Target, the acyl-coenzyme A thioesterase PaaI from Candidatus Hydrogenedentes: MDLLREYFKGDKLAATLGMTIERIEPGAAVVTMPLAECHQNGLGSAHGGALFSLADFCFAVASNSHGRVAVAINCTISFHRGIRSGVLTATAREIHCGATIAAYIVEITDEQHKSIATFQGQVFRTQNTIEAVLAERKAAGQEKDPD

Starting binder, a 63-residue minibinder: SSEEEEEERALQAFDEEFERIAEMLEEAEREGNEEDLREAIAQLQQLGEAQIAFLLERERRRQ

Structure prediction before any mutation:
Amino acid sequence: MDLLREYFKGDKLAATLGMTIERIEPGAAVVTMPLAECHQNGLGSAHGGALFSLADFCFAVASNSHGRVAVAINCTISFHRGIRSGVLTATAREIHCGATIAAYIVEITDEQHKSIATFQGQVFRTQNTIEAVLAERKAAGQEKDPD
Amino acid sequence: SSEEEEEERALQAFDEEFERIAEMLEEAEREGNEEDLREAIAQLQQLGEAQIAFLLERERRRQ
Repeated sequence: MDLLREYFKGDKLAATLGMTIERIEPGAAVVTMPLAECHQNGLGSAHGGALFSLADFCFAVASNSHGRVAVAINCTISFHRGIRSGVLTATAREIHCGATIAAYIVEITDEQHKSIATFQGQVFRTQNTIEAVLAERKAAGQEKDPD
Repeated sequence: SSEEEEEERALQAFDEEFERIAEMLEEAEREGNEEDLREAIAQLQQLGEAQIAFLLERERRRQ
């Protein structure tokens, strides 16, 4: 799981929005996001895009947890409740993992465990590995520093 | 159960067809064939929608 945590440090949107990976297991993940000003829509509630980003990140963590790079092919979110403050929790679980396509459900809940949004998504499981992508990132970073 | 066996056969059929589409995608990318790539992506999207609907219905039955 250390390779996976290192891999996901590269997700700049997740970092910008203040997401923390609480748990990674094969086919499962838990991610938290404390609500802040940057998540607000014009009415002061959590922006639907911020909720989607949280679910999508949790989905990415769960779907890549087997060590193959997996990329989303479709995602659907349903919004159930607005929310203005507190810590949101996204919980992803695998409902099918085939050789090529895997599918996940993500629930976003508030601190009282009320359902805020539900997300479903499918990934294409590529032949590339998490380890290979990390190696490529390190090589690219070393090339940047001739000075 | 017989229902579980039917579900397993359906999931296997989805997985086999996804493998065929993955081969189409790889071939189209290797050849730079944009028409074949578009066709493969369309098939992937259609089959993906069918599989997720099947899986969500299965999840509903298990609750």

The site is a set of target strands and neighboring loops, with nonpolar I73, I95, I101, I105 and F124 among polar N74, R93, H96, T100, Q120 and Q122. Two binder helices cover it: the first runs past H96, T100 and F124, and the second crosses the strands from I73 to R93. All structures and binding effects here are computed, not measured, and may be mistaken. Each round changes the incumbent, the best design so far.

## Round 1

What follows from G48->V and I52->E in the binder's second helix?

Prediction: Binding suffers a large predicted loss. V48 keeps glycine's backbone hydrogen bond to target Q122 and adds contact with I73 and N74, while E52 trades packing against Q122 for a hydrogen bond to N74. Branched valine may crowd the strands, or glutamate's charge may be costly to bury.

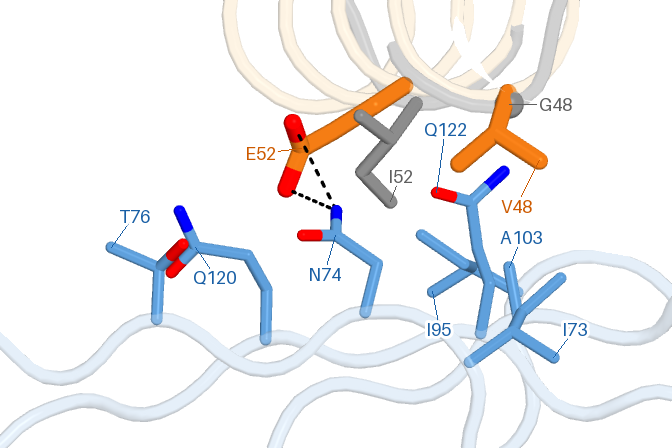
G48->V and I52->E near target I73, N74 and Q122, with old side chains gray, new ones orange and target residues blue. Dashes in these pictures mark polar contacts in a single prediction; some don't hold up in repeat predictions, and the text doesn't count them.

## Round 2

How does the binder fare with E19->D and I52->M?

Prediction: It is a better predicted binder, and both changes carry forward. E19 only grazed target T100, whereas the shorter D19 hydrogen-bonds to it. M52 extends isoleucine's contact with Q122 to Q120 and G121, and binder L44 gains I101. Flexible, unbranched methionine plausibly lies well along the strand, though either change could supply the gain.

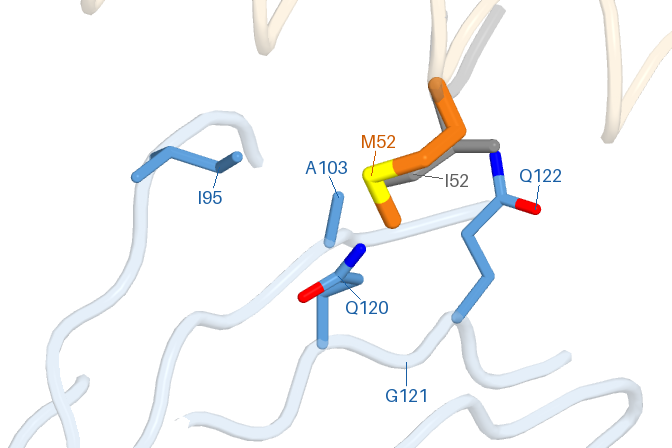
I52->M beside target Q120, G121 and Q122.

## Round 3

What is the effect of F18->M, L44->I, L56->V and E59->D?

Prediction: Predicted affinity is lower. M18 still meets target T100 and I101, but position 44 exchanges I73 and I101 for F124. V56 hardly reaches I105 and Q120, where leucine rested, and D59 keeps the R93 salt bridge but loses I95. The shorter side chains probably leave that end underfilled.

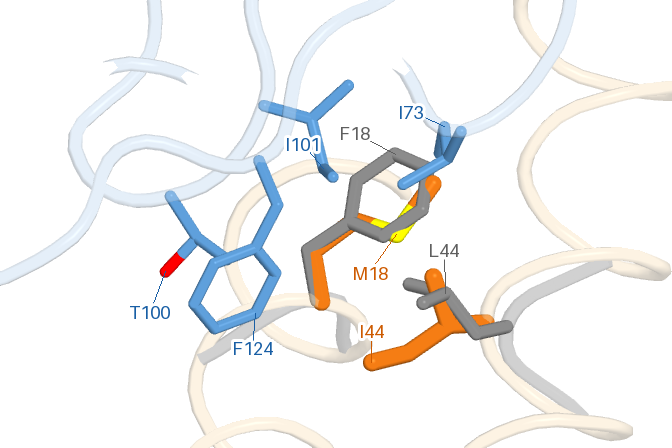
L44->I and F18->M with target I73, T100, I101 and F124.

## Round 4

Where do D15->F, D19->S, L55->F and L56->I leave the design?

Prediction: The modelled interface deteriorates severely. The variant cannot be placed reliably, so its contacts are unknown. In the incumbent, D15 and D19 hydrogen-bond to target H96 and T100, L55 covers I95 and H96, and L56 covers I105 and Q120. Phenylalanine cannot supply D15's bond, but no single change can be blamed.

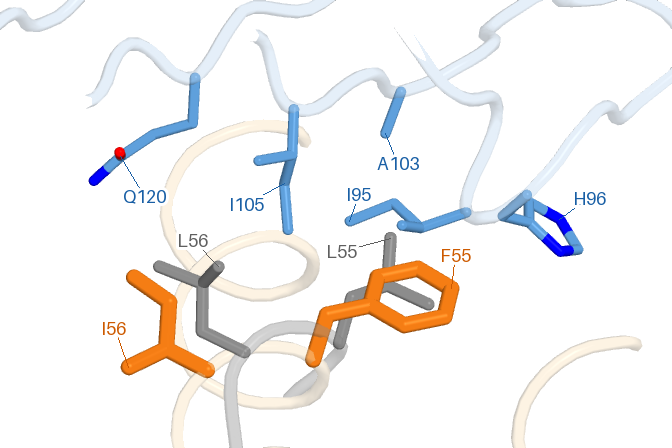
L55->F and L56->I, overlaid on the incumbent's pose, near target I95, H96, I105 and Q120.

## Round 5

What comes of E26->L with M52->H?

Prediction: This is a far poorer predicted binder. Position 26 has no lasting target contact either way. H52 retains Q120 and Q122 but loses G121, and binder L44 leaves I73. As with glutamate in round 1, the result suggests that a polar group fits poorly at 52.

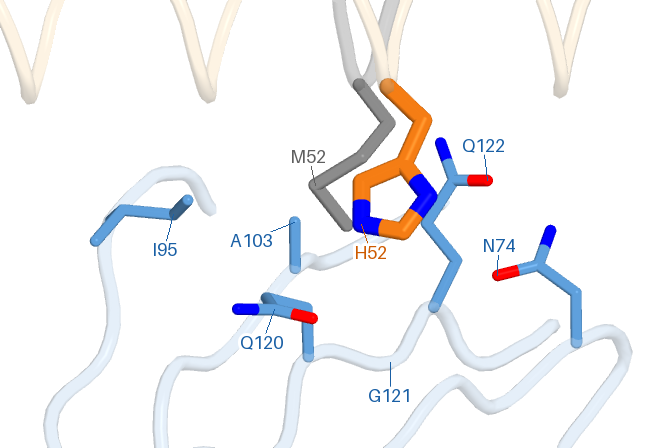
M52->H facing target Q120, G121 and Q122.

## Round 6

How do F18->L, A40->L, Q45->L and G48->A play out?

Prediction: Together they bring a predicted gain, and all four join the incumbent. L45 lies against target I73, where glutamine made no steady contact. A48 preserves the backbone bond to Q122, L18 keeps I101 but releases T100, and L40 stays off the target.

Elsewhere, binder D15 adds packing against H96 and M52 reaches A103, while L25 loses F124, and L44 shifts from I73 and I101 to F124. New nonpolar cover for I73 and alanine's preference for helices may both help.

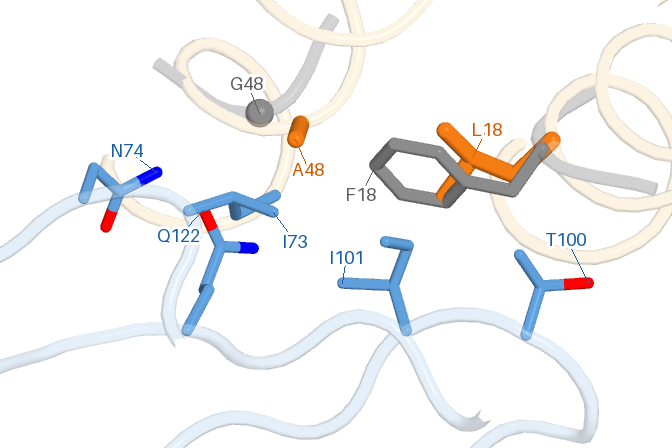
F18->L and G48->A with target T100, I101 and Q122.

## Round 7

What happens with L18->Y and A22->V in the first helix?

Prediction: The pair is predicted to be damaging. Y18 adds target T100 to leucine's I101 contact, and V22 meets F124 as alanine did. However, binder D15 loses its hold on H96, and D19 its bond to T100. The added bulk may nudge this helix away from those partners.

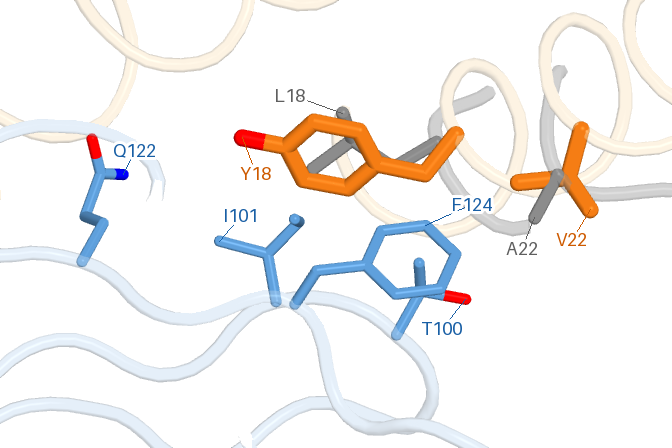
L18->Y and A22->V near target T100, I101 and F124.

## Round 8

Which way do E49->Y and L55->N move the design?

Prediction: Predicted affinity is lower. Y49 rests on target N74, which glutamate only brushed, and N55 still contacts I95 and H96. Binder Q51 switches its hydrogen bond from Q122 to H96, and R58 loses its bond to the I95 backbone. Polar asparagine is probably a poorer partner for I95 than leucine.

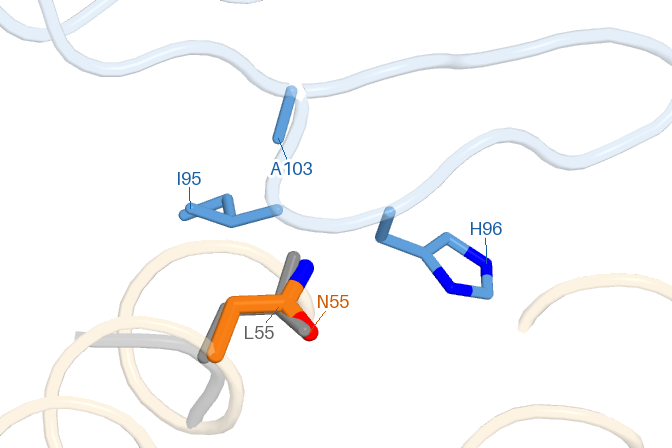
L55->N beside target I95, H96 and A103.

## Round 9

What do D15->M and L45->E do?

Prediction: The modelled interface deteriorates sharply. M15 gives up aspartate's hydrogen bond and packing with target H96, E45 gives up leucine's contact with I73, and binder L55 slips off I95. Swapping polar and nonpolar character seems to undo two well-matched pairings.

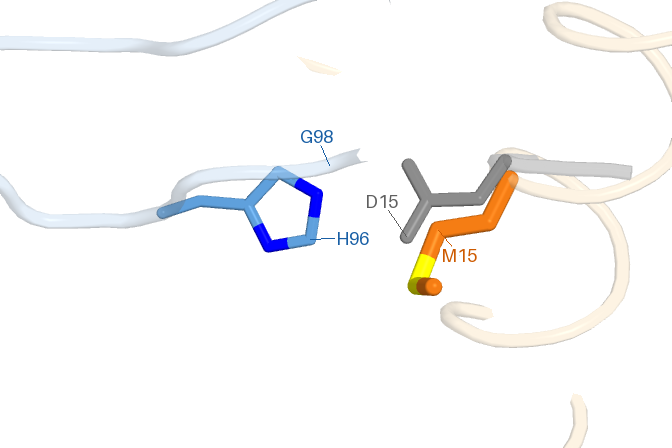
D15->M near target H96 and G98.

## Round 10

How does the interface respond to Q51->R and E59->A?

Prediction: The result is a large predicted loss, with no trustworthy binding arrangement to inspect. In the incumbent, Q51 hydrogen-bonds to target Q122, while E59 pairs with R93 and touches I95. Alanine cannot form that salt bridge, and arginine may be too long for position 51.

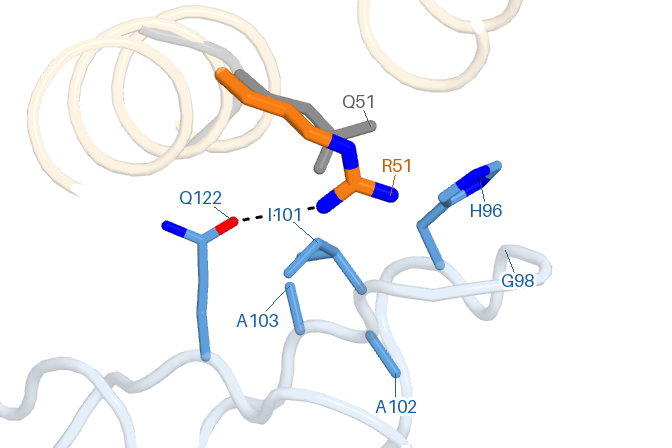
Q51->R with target H96, I101, A103 and Q122.

## Round 11

What is the outcome of E16->A, E29->A, F54->Y and R58->Q?

Prediction: The set is predicted to be tolerated, scarcely differing from the incumbent, which stays. Positions 16, 29 and 54 make no persistent target contact before or after. Q58 drops arginine's hydrogen bond to the target's I95 backbone, which suggests that this bond is dispensable.

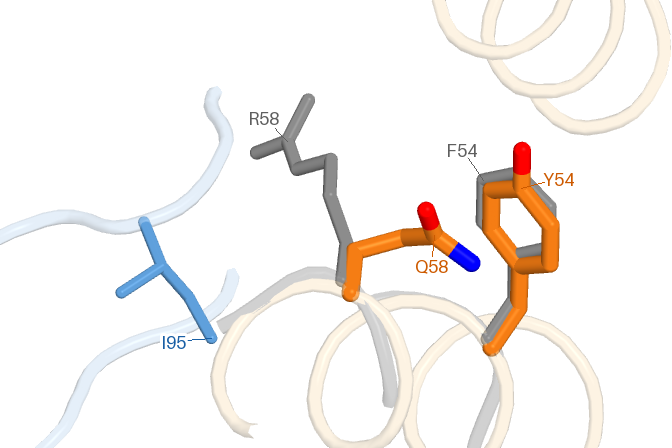
R58->Q and F54->Y with target I95.

## Round 12

What results from D19->E, A22->E, L44->I and L56->I?

Prediction: The variant is a poorer predicted binder. E19 touches target A99 instead of bonding to T100, although E22 now bonds to T100 and retains F124. I44 only skims F124, where leucine sat firmly, and I56 keeps leucine's partners. Binder D15 also loses packing against H96, so looser fit may outweigh the replacement bond.

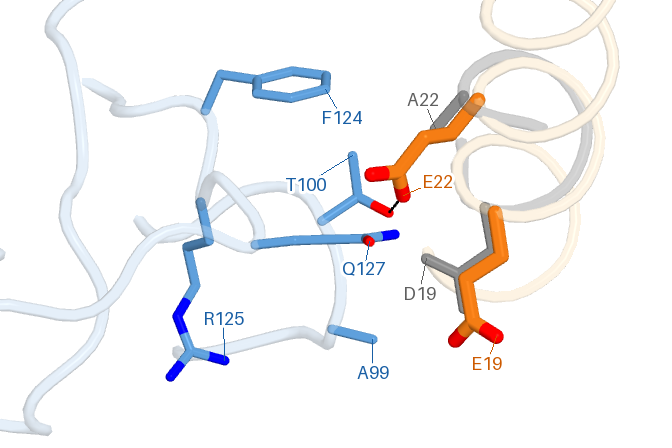
A22->E and D19->E near target A99, T100 and F124.

## Round 13

How does D19->M combine with L44->F?

Prediction: The modelled interface deteriorates. M19 cannot make aspartate's hydrogen bond and barely reaches target T100. F44 adds I101 to the F124 contact, but binder L45 loses I73 and D15 loses packing against H96. The ring may displace its neighbor, or the missing bond may matter more.

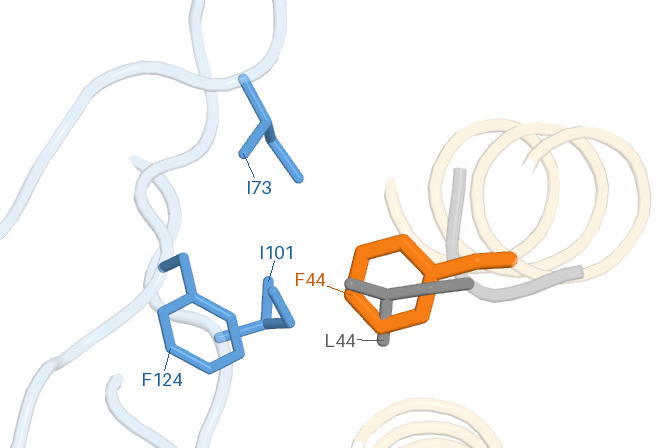
L44->F among target I73, I101 and F124.

## Round 14

What is expected from A48->H and L56->F?

Prediction: They are predicted to be severely damaging, and the binder's placement becomes too uncertain to read contacts. A48 sits close enough to target Q122 to bond through its backbone, and L56 fits against I105 and Q120. Either spot may lack room for a ring.

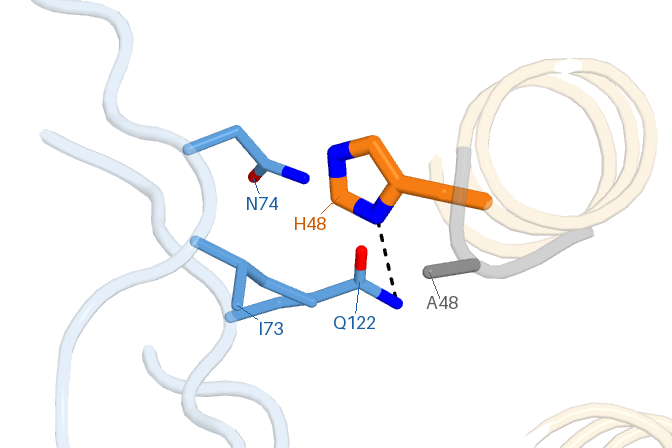
A48->H near target I73, N74 and Q122.

## Round 15

How do L11->S, D15->T, L18->S and Q51->S affect the design?

Prediction: Predicted affinity is much lower. T15 and S51 preserve the hydrogen bonds to target H96 and Q122. Yet the serines at 11 and 18 shed most of the leucines' contact with H96 and I101, T15 lacks aspartate's packing, and binder L55 loses I95. Hydrogen bonds apparently need close packing around them.

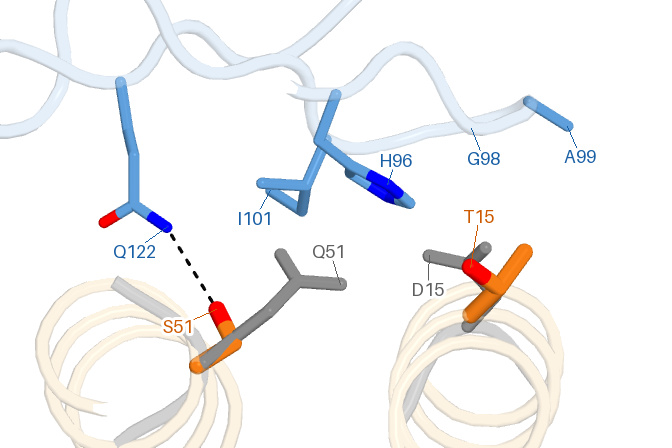
D15->T and Q51->S with target H96, I101 and Q122.

## Round 16

What follows from D15->L and E26->H?

Prediction: A large predicted loss follows. L15 lies against target H96 but cannot hydrogen-bond to it, H26 loses glutamate's faint contact with Q127, and binder L55 again leaves I95. Every variant replacing D15 fares much worse, which points to aspartate's charge and shape, although none tests that position alone.

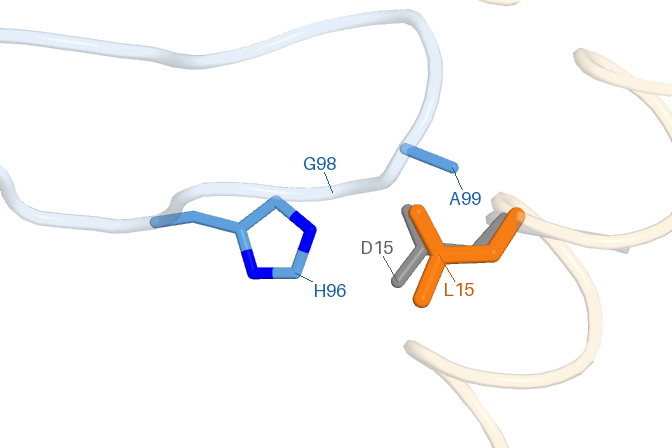
D15->L beside target H96, G98 and A99.

## What the predictions favor

The best design comes from round 6 and carries F18->L, E19->D, A40->L, Q45->L, G48->A and I52->M. It is a better predicted binder than the start, with a confidently modelled interface.

Its sequence: SSEEEEEERALQAFDEELDRIAEMLEEAEREGNEEDLRELIAQLLQLAEAQMAFLLERERRRQ

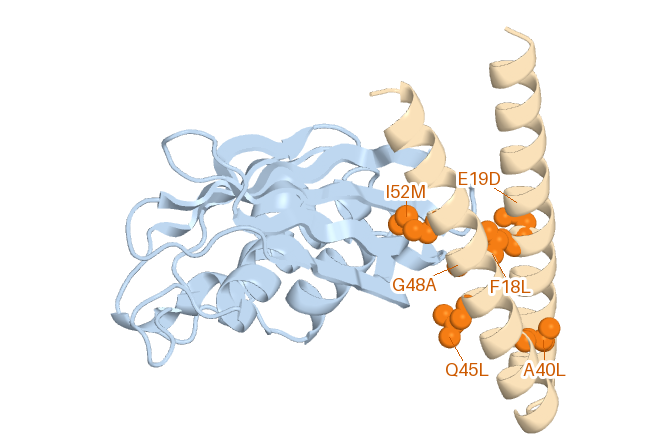
The whole final complex, target pale blue and binder pale orange, with side chains that differ from the start as orange spheres.

Changes always come in groups, so preferences at single positions are inferences. On the first helix, the predictions favor aspartates at 15 and 19 for target H96 and T100, supported by leucines at 11 and 18 against H96 and I101, and a small alanine at 22 against F124.

On the second helix, they favor leucines at 44, 45, 55 and 56 to cover target F124, I73, I95 and I105, a small residue at 48, and flexible methionine at 52 along Q120 to Q122. Binder Q51 and E59 supply polar partners for target Q122 and R93, while positions 16, 29, 54 and 58 appear more forgiving.

They disfavor bulk at 48, polar groups at 52 or 55, branching next to the backbone at 44 or 56, and replacing either aspartate. Extra contacts seem to offer little when they cost the binder these existing pairings.